The target is an iron-sulfur cluster assembly accessory protein from Actinomycetes.

Target sequence (possibly one domain of the protein): MTDTLTHGLEITEAAKAELRRHIESADLSDLAEGEKLRLRVEVKVGGCAGFQYLPFVLTPELREDDLVKDFDGVEVVVDGMSAPFINGATFDFVDTFQKRSFEIDNPNSQGTCACGSSFN

Starting nanobody, numbered sequentially rather than by an antibody scheme: QVQLQESGGGLVQAGGSLRLSCAASGSTGDFFWMDWDRQAPGKQRELVATIWWDGITNYADSVKGRFTISRDNAKNTVYLQMNSLKPEDTAVYYCNALVRVGPNRYQSYWGQGTQVTVSS

Predicted starting complex, target first:
Amino acid sequence: MTDTLTHGLEITEAAKAELRRHIESADLSDLAEGEKLRLRVEVKVGGCAGFQYLPFVLTPELREDDLVKDFDGVEVVVDGMSAPFINGATFDFVDTFQKRSFEIDNPNSQGTCACGSSFN
Amino acid sequence: QVQLQESGGGLVQAGGSLRLSCAASGSTGDFFWMDWDRQAPGKQRELVATIWWDGITNYADSVKGRFTISRDNAKNTVYLQMNSLKPEDTAVYYCNALVRVGPNRYQSYWGQGTQVTVSS
């Protein structure tokens, strides 16, 4: 696999392992033959921060402008419109006694807008 | 402030069934995924089941075929239907949710736990 036609989002070893666990244990009964689950990271443009992440999903869906990067069998898909916004970001998994979550660290983002958000 | 409240635990004989609920309050209602964990005395916490935003579900091998996770978005509630219960299912069950709390902010929350005791 070449690096041509791919995106710049990276994932940590912890995120890769956790995503693999979710994909391998997922109920695949509704997937068509040949379909596979991928992590989709997508943004929408807008708000005072300039962009917002949509909810992260595991999905078999592929769109015409999607860029797919393979991390040892864990595939991460980013649509063409989102790719510039997440270039250089890192997707991570945090697992502590008080917290278990996926997180994204994006040097292109300055955090939450002070005015809050009412986007739906 | 998001709050998660578990309910539905109790004492049940082996082979019986229970339905746990985890109700979320104080949120926009947008969660990325929710899981159920359990912790038996003297043991490490283990993941039991997960439901992702797009409805993909995952189960620990020890509960596959016996437990079902489901979601009611109108009530902001996630359920764990536990059938064919065994004494080894005895534990405190916790729900955890990753919830969108702002445009670029995602935060995990934990409930206080509900005790499930399965007698032989």

All structures and binding effects here are computed, and would need experiments to confirm them.

Trial 1 is W33S, in the binder's CDR1. The starting design has no reliable placement on the target, so W33 has no contacts to assign. The modelled interaction gets weaker, and the starting design stays as the baseline. The serine variant cannot be placed reliably either, leaving no contacts to explain the result.

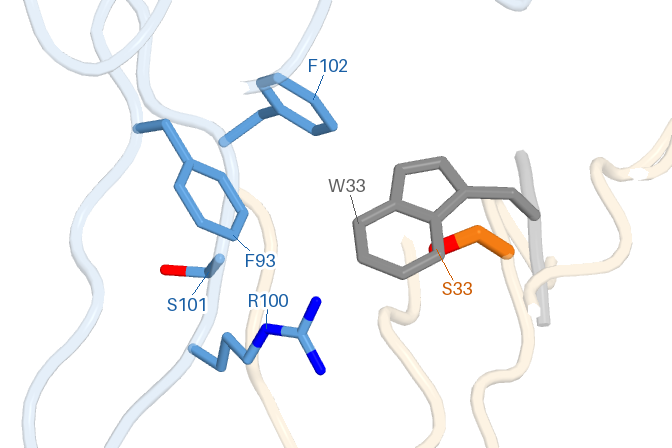
W33S near target F93, R100, S101 and F102, with the old side chain gray, the new one orange and target residues blue. These views use one predicted model apiece and draw its polar contacts as dashes; only those that persist from model to model count as bonds in the text.

Trial 2 makes I56L in CDR2, where the isoleucine's partners are likewise unknown. Predicted affinity is about the same, and the mutation is not kept. Exchanging these similar hydrophobic side chains leaves the binding position uncertain.

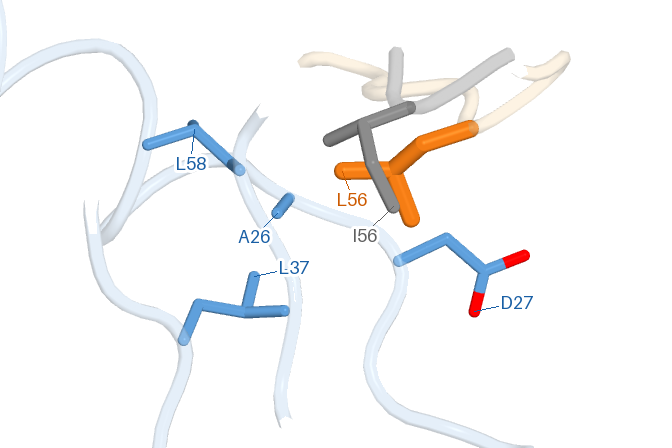
I56L with target A26, D27, L37 and L58.

Trial 3 introduces Y106W in CDR3, again without dependable contacts for the old residue. The modelled interface improves, and this becomes the baseline. The nanobody now takes up a defined position, with W106 against target Y53, F56 and I104 and its backbone hydrogen-bonded to that of target F102. The larger indole probably covers this hydrophobic patch well enough to anchor the loop.

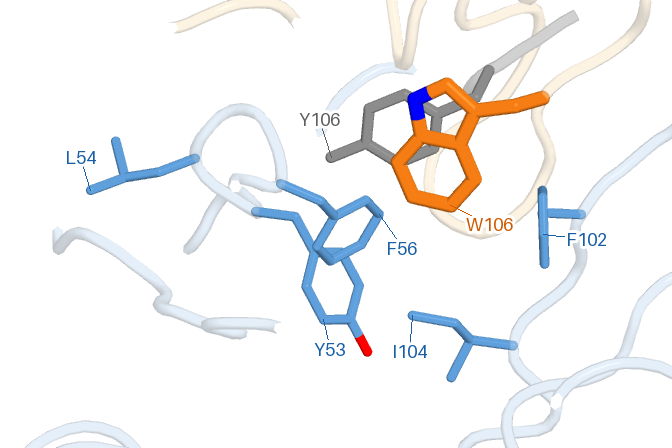
Y106W among target Y53, L54, F56, F102 and I104.

Trial 4 tests N58T in CDR2. The asparagine lies against target H22, S25 and A26 and hydrogen-bonds to the H22 backbone. Predicted affinity is much higher, so T58 is carried forward. Threonine keeps the same neighbors and hydrogen-bonds to H22 itself, while binder W53 gains target V57 and binder W52 loses target L39. A short, branched side chain may fit better at the end of the target helix, though shifts elsewhere could contribute.

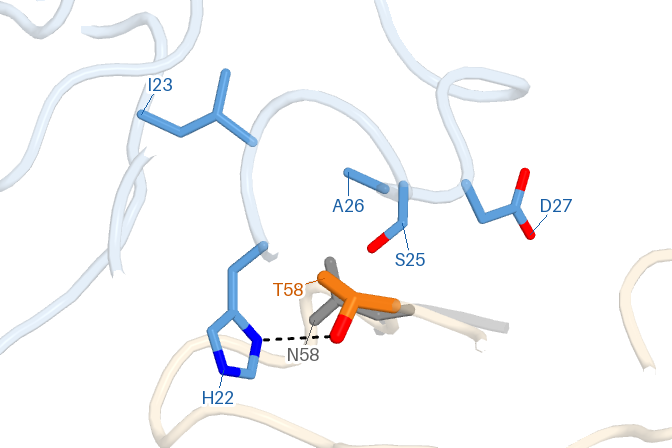
N58T beside target H22, I23, S25, A26 and D27.

In trial 5, Y59K replaces a CDR2 tyrosine that hydrogen-bonds to target S25 through its backbone. The modelled interface deteriorates, and Y59 stays. Lysine retains the backbone-to-backbone bond, loses the other bond to S25 and adds a salt bridge to target D27. An exposed ion pair may be too little compensation for that bond and the ring.

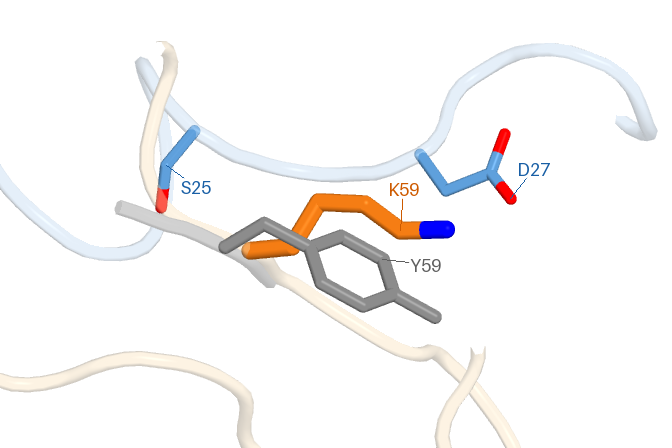
Y59K with target S25 and D27.

Trial 6 is W106F. In the baseline, the tryptophan touches target Y53, F56 and I104 and donates a hydrogen bond to the target's F102 backbone. The modelled interaction gets weaker, leaving W106 in place. Phenylalanine reaches the same hydrophobic residues but cannot make that bond. Since tryptophan also outperforms tyrosine, the size of the indole and the position of its NH probably both matter.

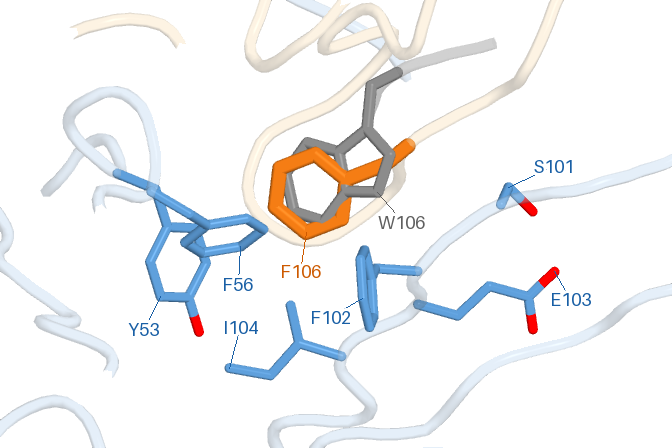
W106F with target Y53, F56, S101, F102, E103 and I104.

Trial 7 places T50I in CDR2, at a threonine resting against target H22. Predicted affinity is much lower, and the mutation is dropped. The nanobody no longer has a well-defined position on the target. Isoleucine is larger and lacks the hydroxyl, so crowding beside the histidine is plausible, but no reliable contacts are available to check this.

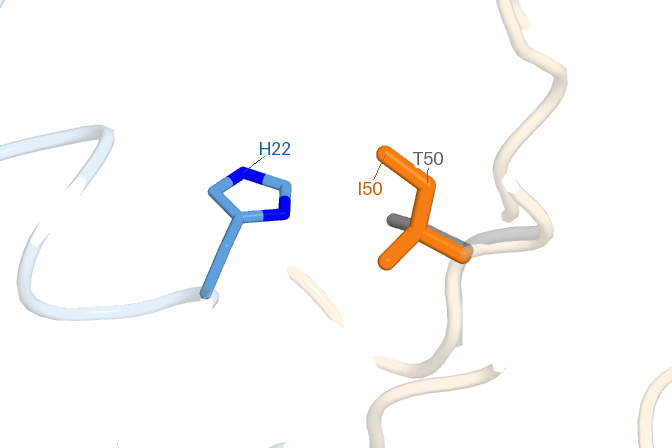
T50I next to target H22.

Trial 8 makes L98M in CDR3, where leucine contacts target S101. The modelled interaction gets stronger, and M98 joins the baseline. Methionine meets target F102 instead, and the nanobody shifts: binder F32 leaves target P55 for F91 and F102, binder W33 reaches target E18, and the salt bridge from binder D37 to target R100 is lost. The flexible, unbranched side chain may let the binder settle against the target's aromatic rings.

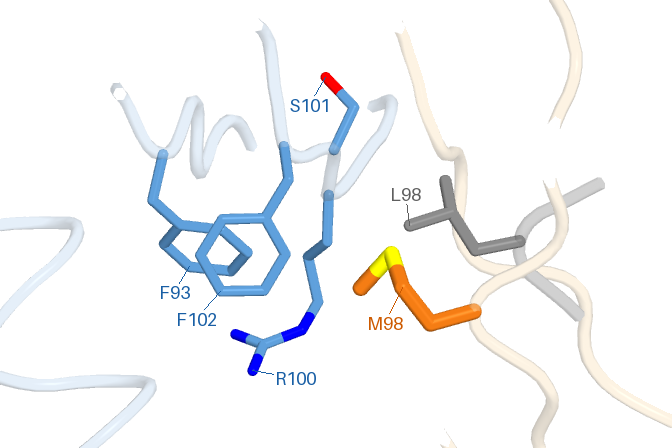
L98M with target F93, R100, S101 and F102.

Trial 9 tests F31P, at a CDR1 phenylalanine that only grazes target F56. The modelled interface deteriorates sharply, so F31 is retained. Proline makes no persistent target contact, and its neighbors suffer: binder D30 loses target P55, and binder F32 loses target F91 and F102. Proline's constrained backbone probably distorts the loop that presents them.

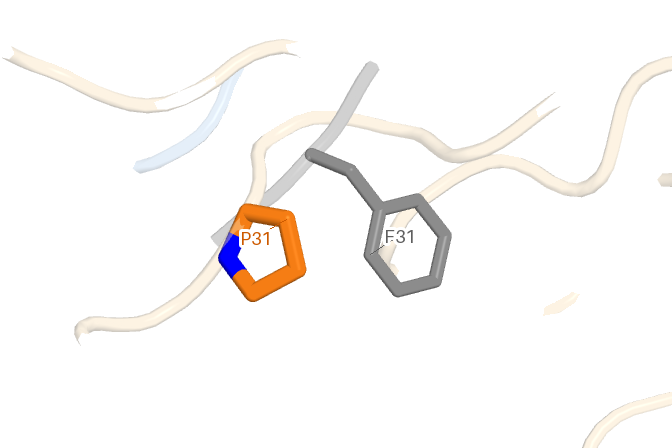
F31P, with no target residue close enough to be drawn.

In trial 10, W52D replaces a CDR2 tryptophan that lies among target H22, I23, L39 and L58. Predicted affinity is far lower, and the baseline is unchanged. Aspartate hydrogen-bonds to the target's L58 backbone but loses the packing, and binder I56 also comes away from L58. A small, charged group is likely a poor occupant of this broad, mostly hydrophobic site.

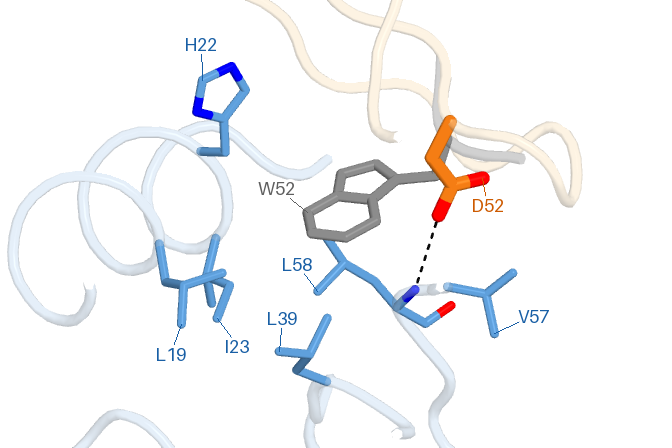
W52D among target L19, H22, I23, L39, V57 and L58.

Trial 11 introduces F32I in CDR1, where the ring contacts target F56, F91 and F102. The modelled interface improves, making this the new baseline. Isoleucine keeps F56 and F102 and gives up F91. Meanwhile, binder W33 reaches target L19, and binder W52 and D54 form hydrogen bonds to the backbones of target H22 and L58, respectively. A more compact hydrophobic residue seems to let the surrounding loops sit closer.

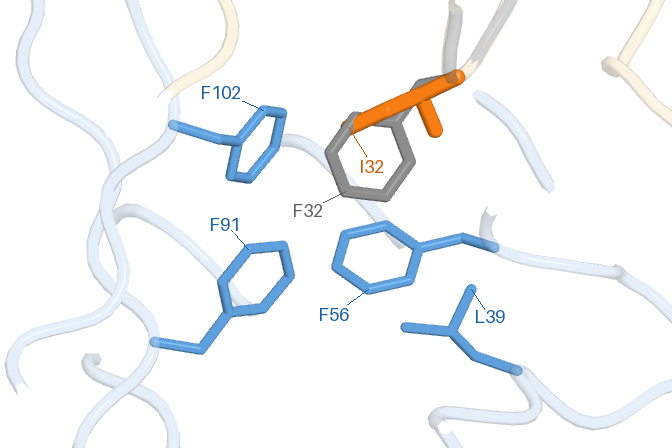
F32I with target L39, F56, F91 and F102.

Trial 12 is N104G in CDR3. The binder's asparagine touches target Y53 and I104 and shares a backbone hydrogen bond with the latter. The modelled interaction gets weaker, and N104 stays. Glycine preserves the backbone bond but has no side chain to pack, and binder W33 loses target E18 and L19. The missing surface and added loop flexibility could both be responsible.

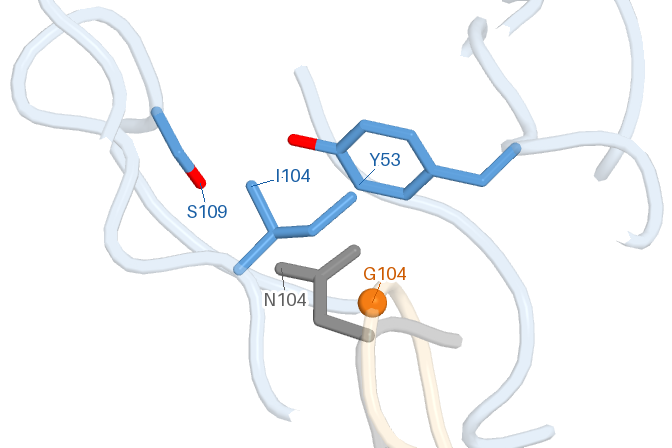
N104G beside target Y53, I104 and S109.

Trial 13 makes R100F in the binder's CDR3, replacing an arginine that hydrogen-bonds to the backbone of target Y53. Predicted affinity is much lower, so the arginine is kept. Phenylalanine only brushes Y53, and binder D30, I32 and W33 each lose contact with part of the target. The position appears to need a long hydrogen-bond donor, a role the ring cannot fill.

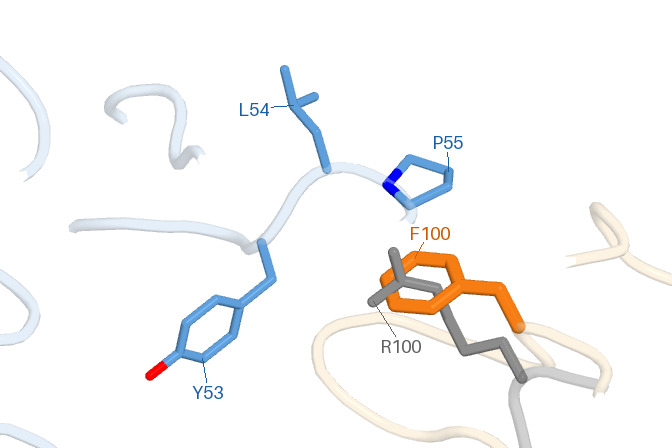
Binder R100F with target Y53, L54 and P55.

Trial 14 tests D54Y in CDR2. The aspartate sits against target V57 and L58 and hydrogen-bonds to the L58 backbone. The modelled interface deteriorates markedly, and the mutation is discarded. Tyrosine touches only V57, while binder I32 loses target F102 and binder W33 loses target E18 and L19. The exposed edge of this strand probably suits a short hydrogen-bond acceptor better than a bulky ring.

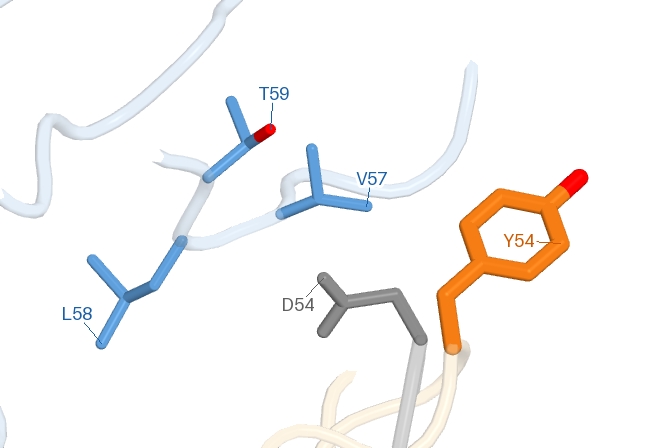
D54Y alongside target V57, L58 and T59.

In trial 15, I32W replaces the isoleucine that contacts target F56 and F102. Predicted affinity is lower, and I32 remains. Tryptophan adds target L19, L39 and F91 and a hydrogen bond to the F56 backbone, but binder D30 loses target P55 and binder D54 no longer packs against target L58. With isoleucine ahead of both aromatic residues, bulk here likely compromises the neighbors' fit, however extensive its own contacts.

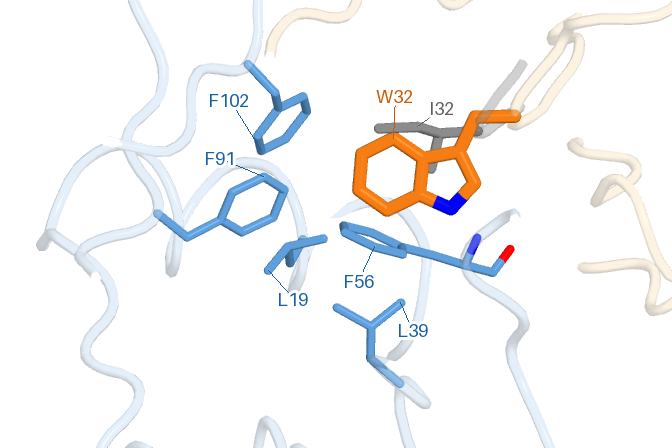
I32W among target L19, L39, F56, F91 and F102.

Trial 16 is W52L. The tryptophan spans target H22, I23, L39 and L58 and now also hydrogen-bonds to the H22 backbone. The modelled interaction gets weaker, so the baseline holds. Leucine touches only target L37 and L58, and the nanobody shifts, bringing binder W33 onto target F56 and L58. Considered alongside aspartate, this suggests that hydrophobic character helps but does not replace the indole's reach and hydrogen bond.

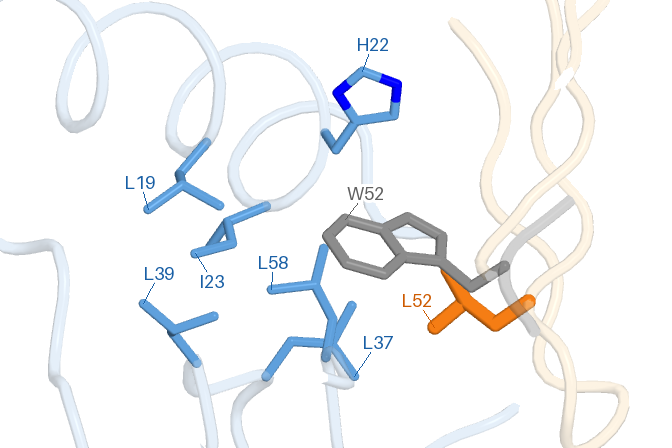
W52L with target L19, H22, I23, L37, L39 and L58.

Trial 17 makes D54F, at the aspartate that touches target V57 and L58 and bonds to the L58 backbone. Predicted affinity is far lower, and D54 is retained. Like tyrosine, phenylalanine contacts V57 alone, and CDR1 again loses contacts. The similar result with or without a hydroxyl points to ring bulk and the missing backbone bond as likely causes.

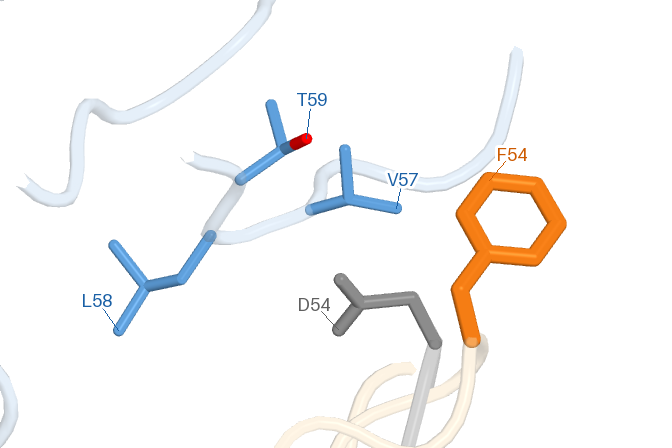
D54F alongside target V57, L58 and T59.

Trial 18 tests T58N, restoring the starting residue where threonine now rests against target S25 and A26. The modelled interaction gets much weaker, and T58 stays. Asparagine keeps both contacts and adds hydrogen bonds to S25 and the target's H22 backbone, yet binder I32 loses target F102 and binder W33 loses target E18 and L19. Threonine is thus favored in both backgrounds, perhaps because asparagine's local bonds hold the nanobody in a poorer overall position.

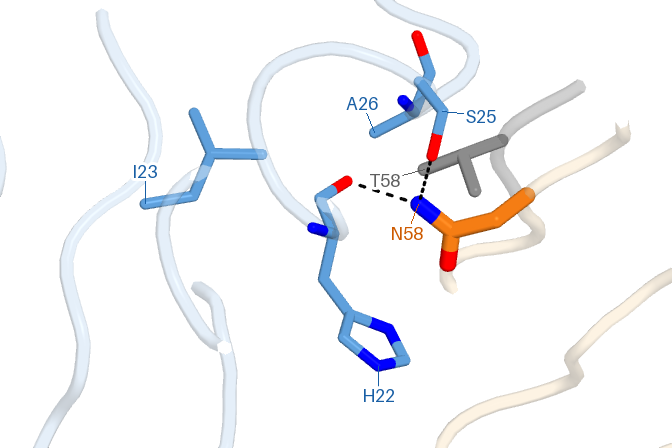
T58N beside target H22, I23, S25 and A26.

The best design is the baseline from trial 11, carrying F32I+N58T+L98M+Y106W. Its predicted affinity is much higher than that of the starting nanobody, and its interface is modelled with confidence.

Final sequence: QVQLQESGGGLVQAGGSLRLSCAASGSTGDFIWMDWDRQAPGKQRELVATIWWDGITTYADSVKGRFTISRDNAKNTVYLQMNSLKPEDTAVYYCNAMVRVGPNRWQSYWGQGTQVTVSS

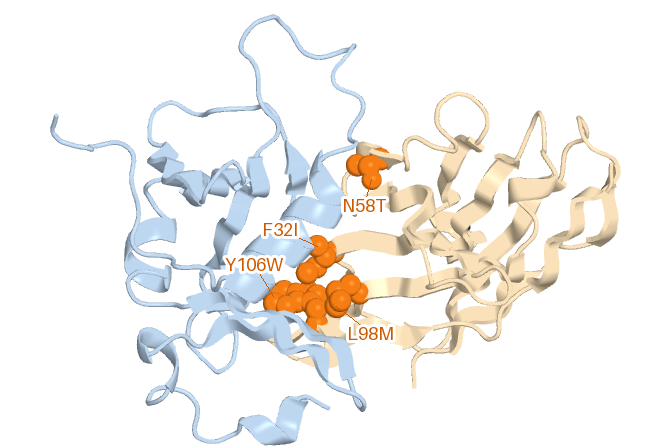
The final complex, with the target pale blue, the binder pale orange and side chains that differ from the start as orange spheres.

Against this target, the predictions favor hydrophobic side chains sized to each site. The patch formed by target Y53, F56, F102 and I104 is best served by tryptophan at binder position 106, a compact isoleucine at 32 and a flexible methionine at 98. Another tryptophan, at binder position 52, bridges target H22 and I23 to L39 and L58. Binder W33 also lies against that helix, which favors small threonines at binder positions 50 and 58.

Around this packing, the predictions favor hydrogen bonds to exposed target backbone: binder D54 to target L58, binder R100 to target Y53, and the CDR3 backbone to target R100, F102 and I104. They disfavor aromatic rings at binder positions 32, 54 and 100, smaller residues at 52, 104 and 106, isoleucine at 50, asparagine at 58, lysine at 59 and proline at 31. Extra contacts at one residue do not ensure a stronger modelled interaction, particularly when other residues lose theirs.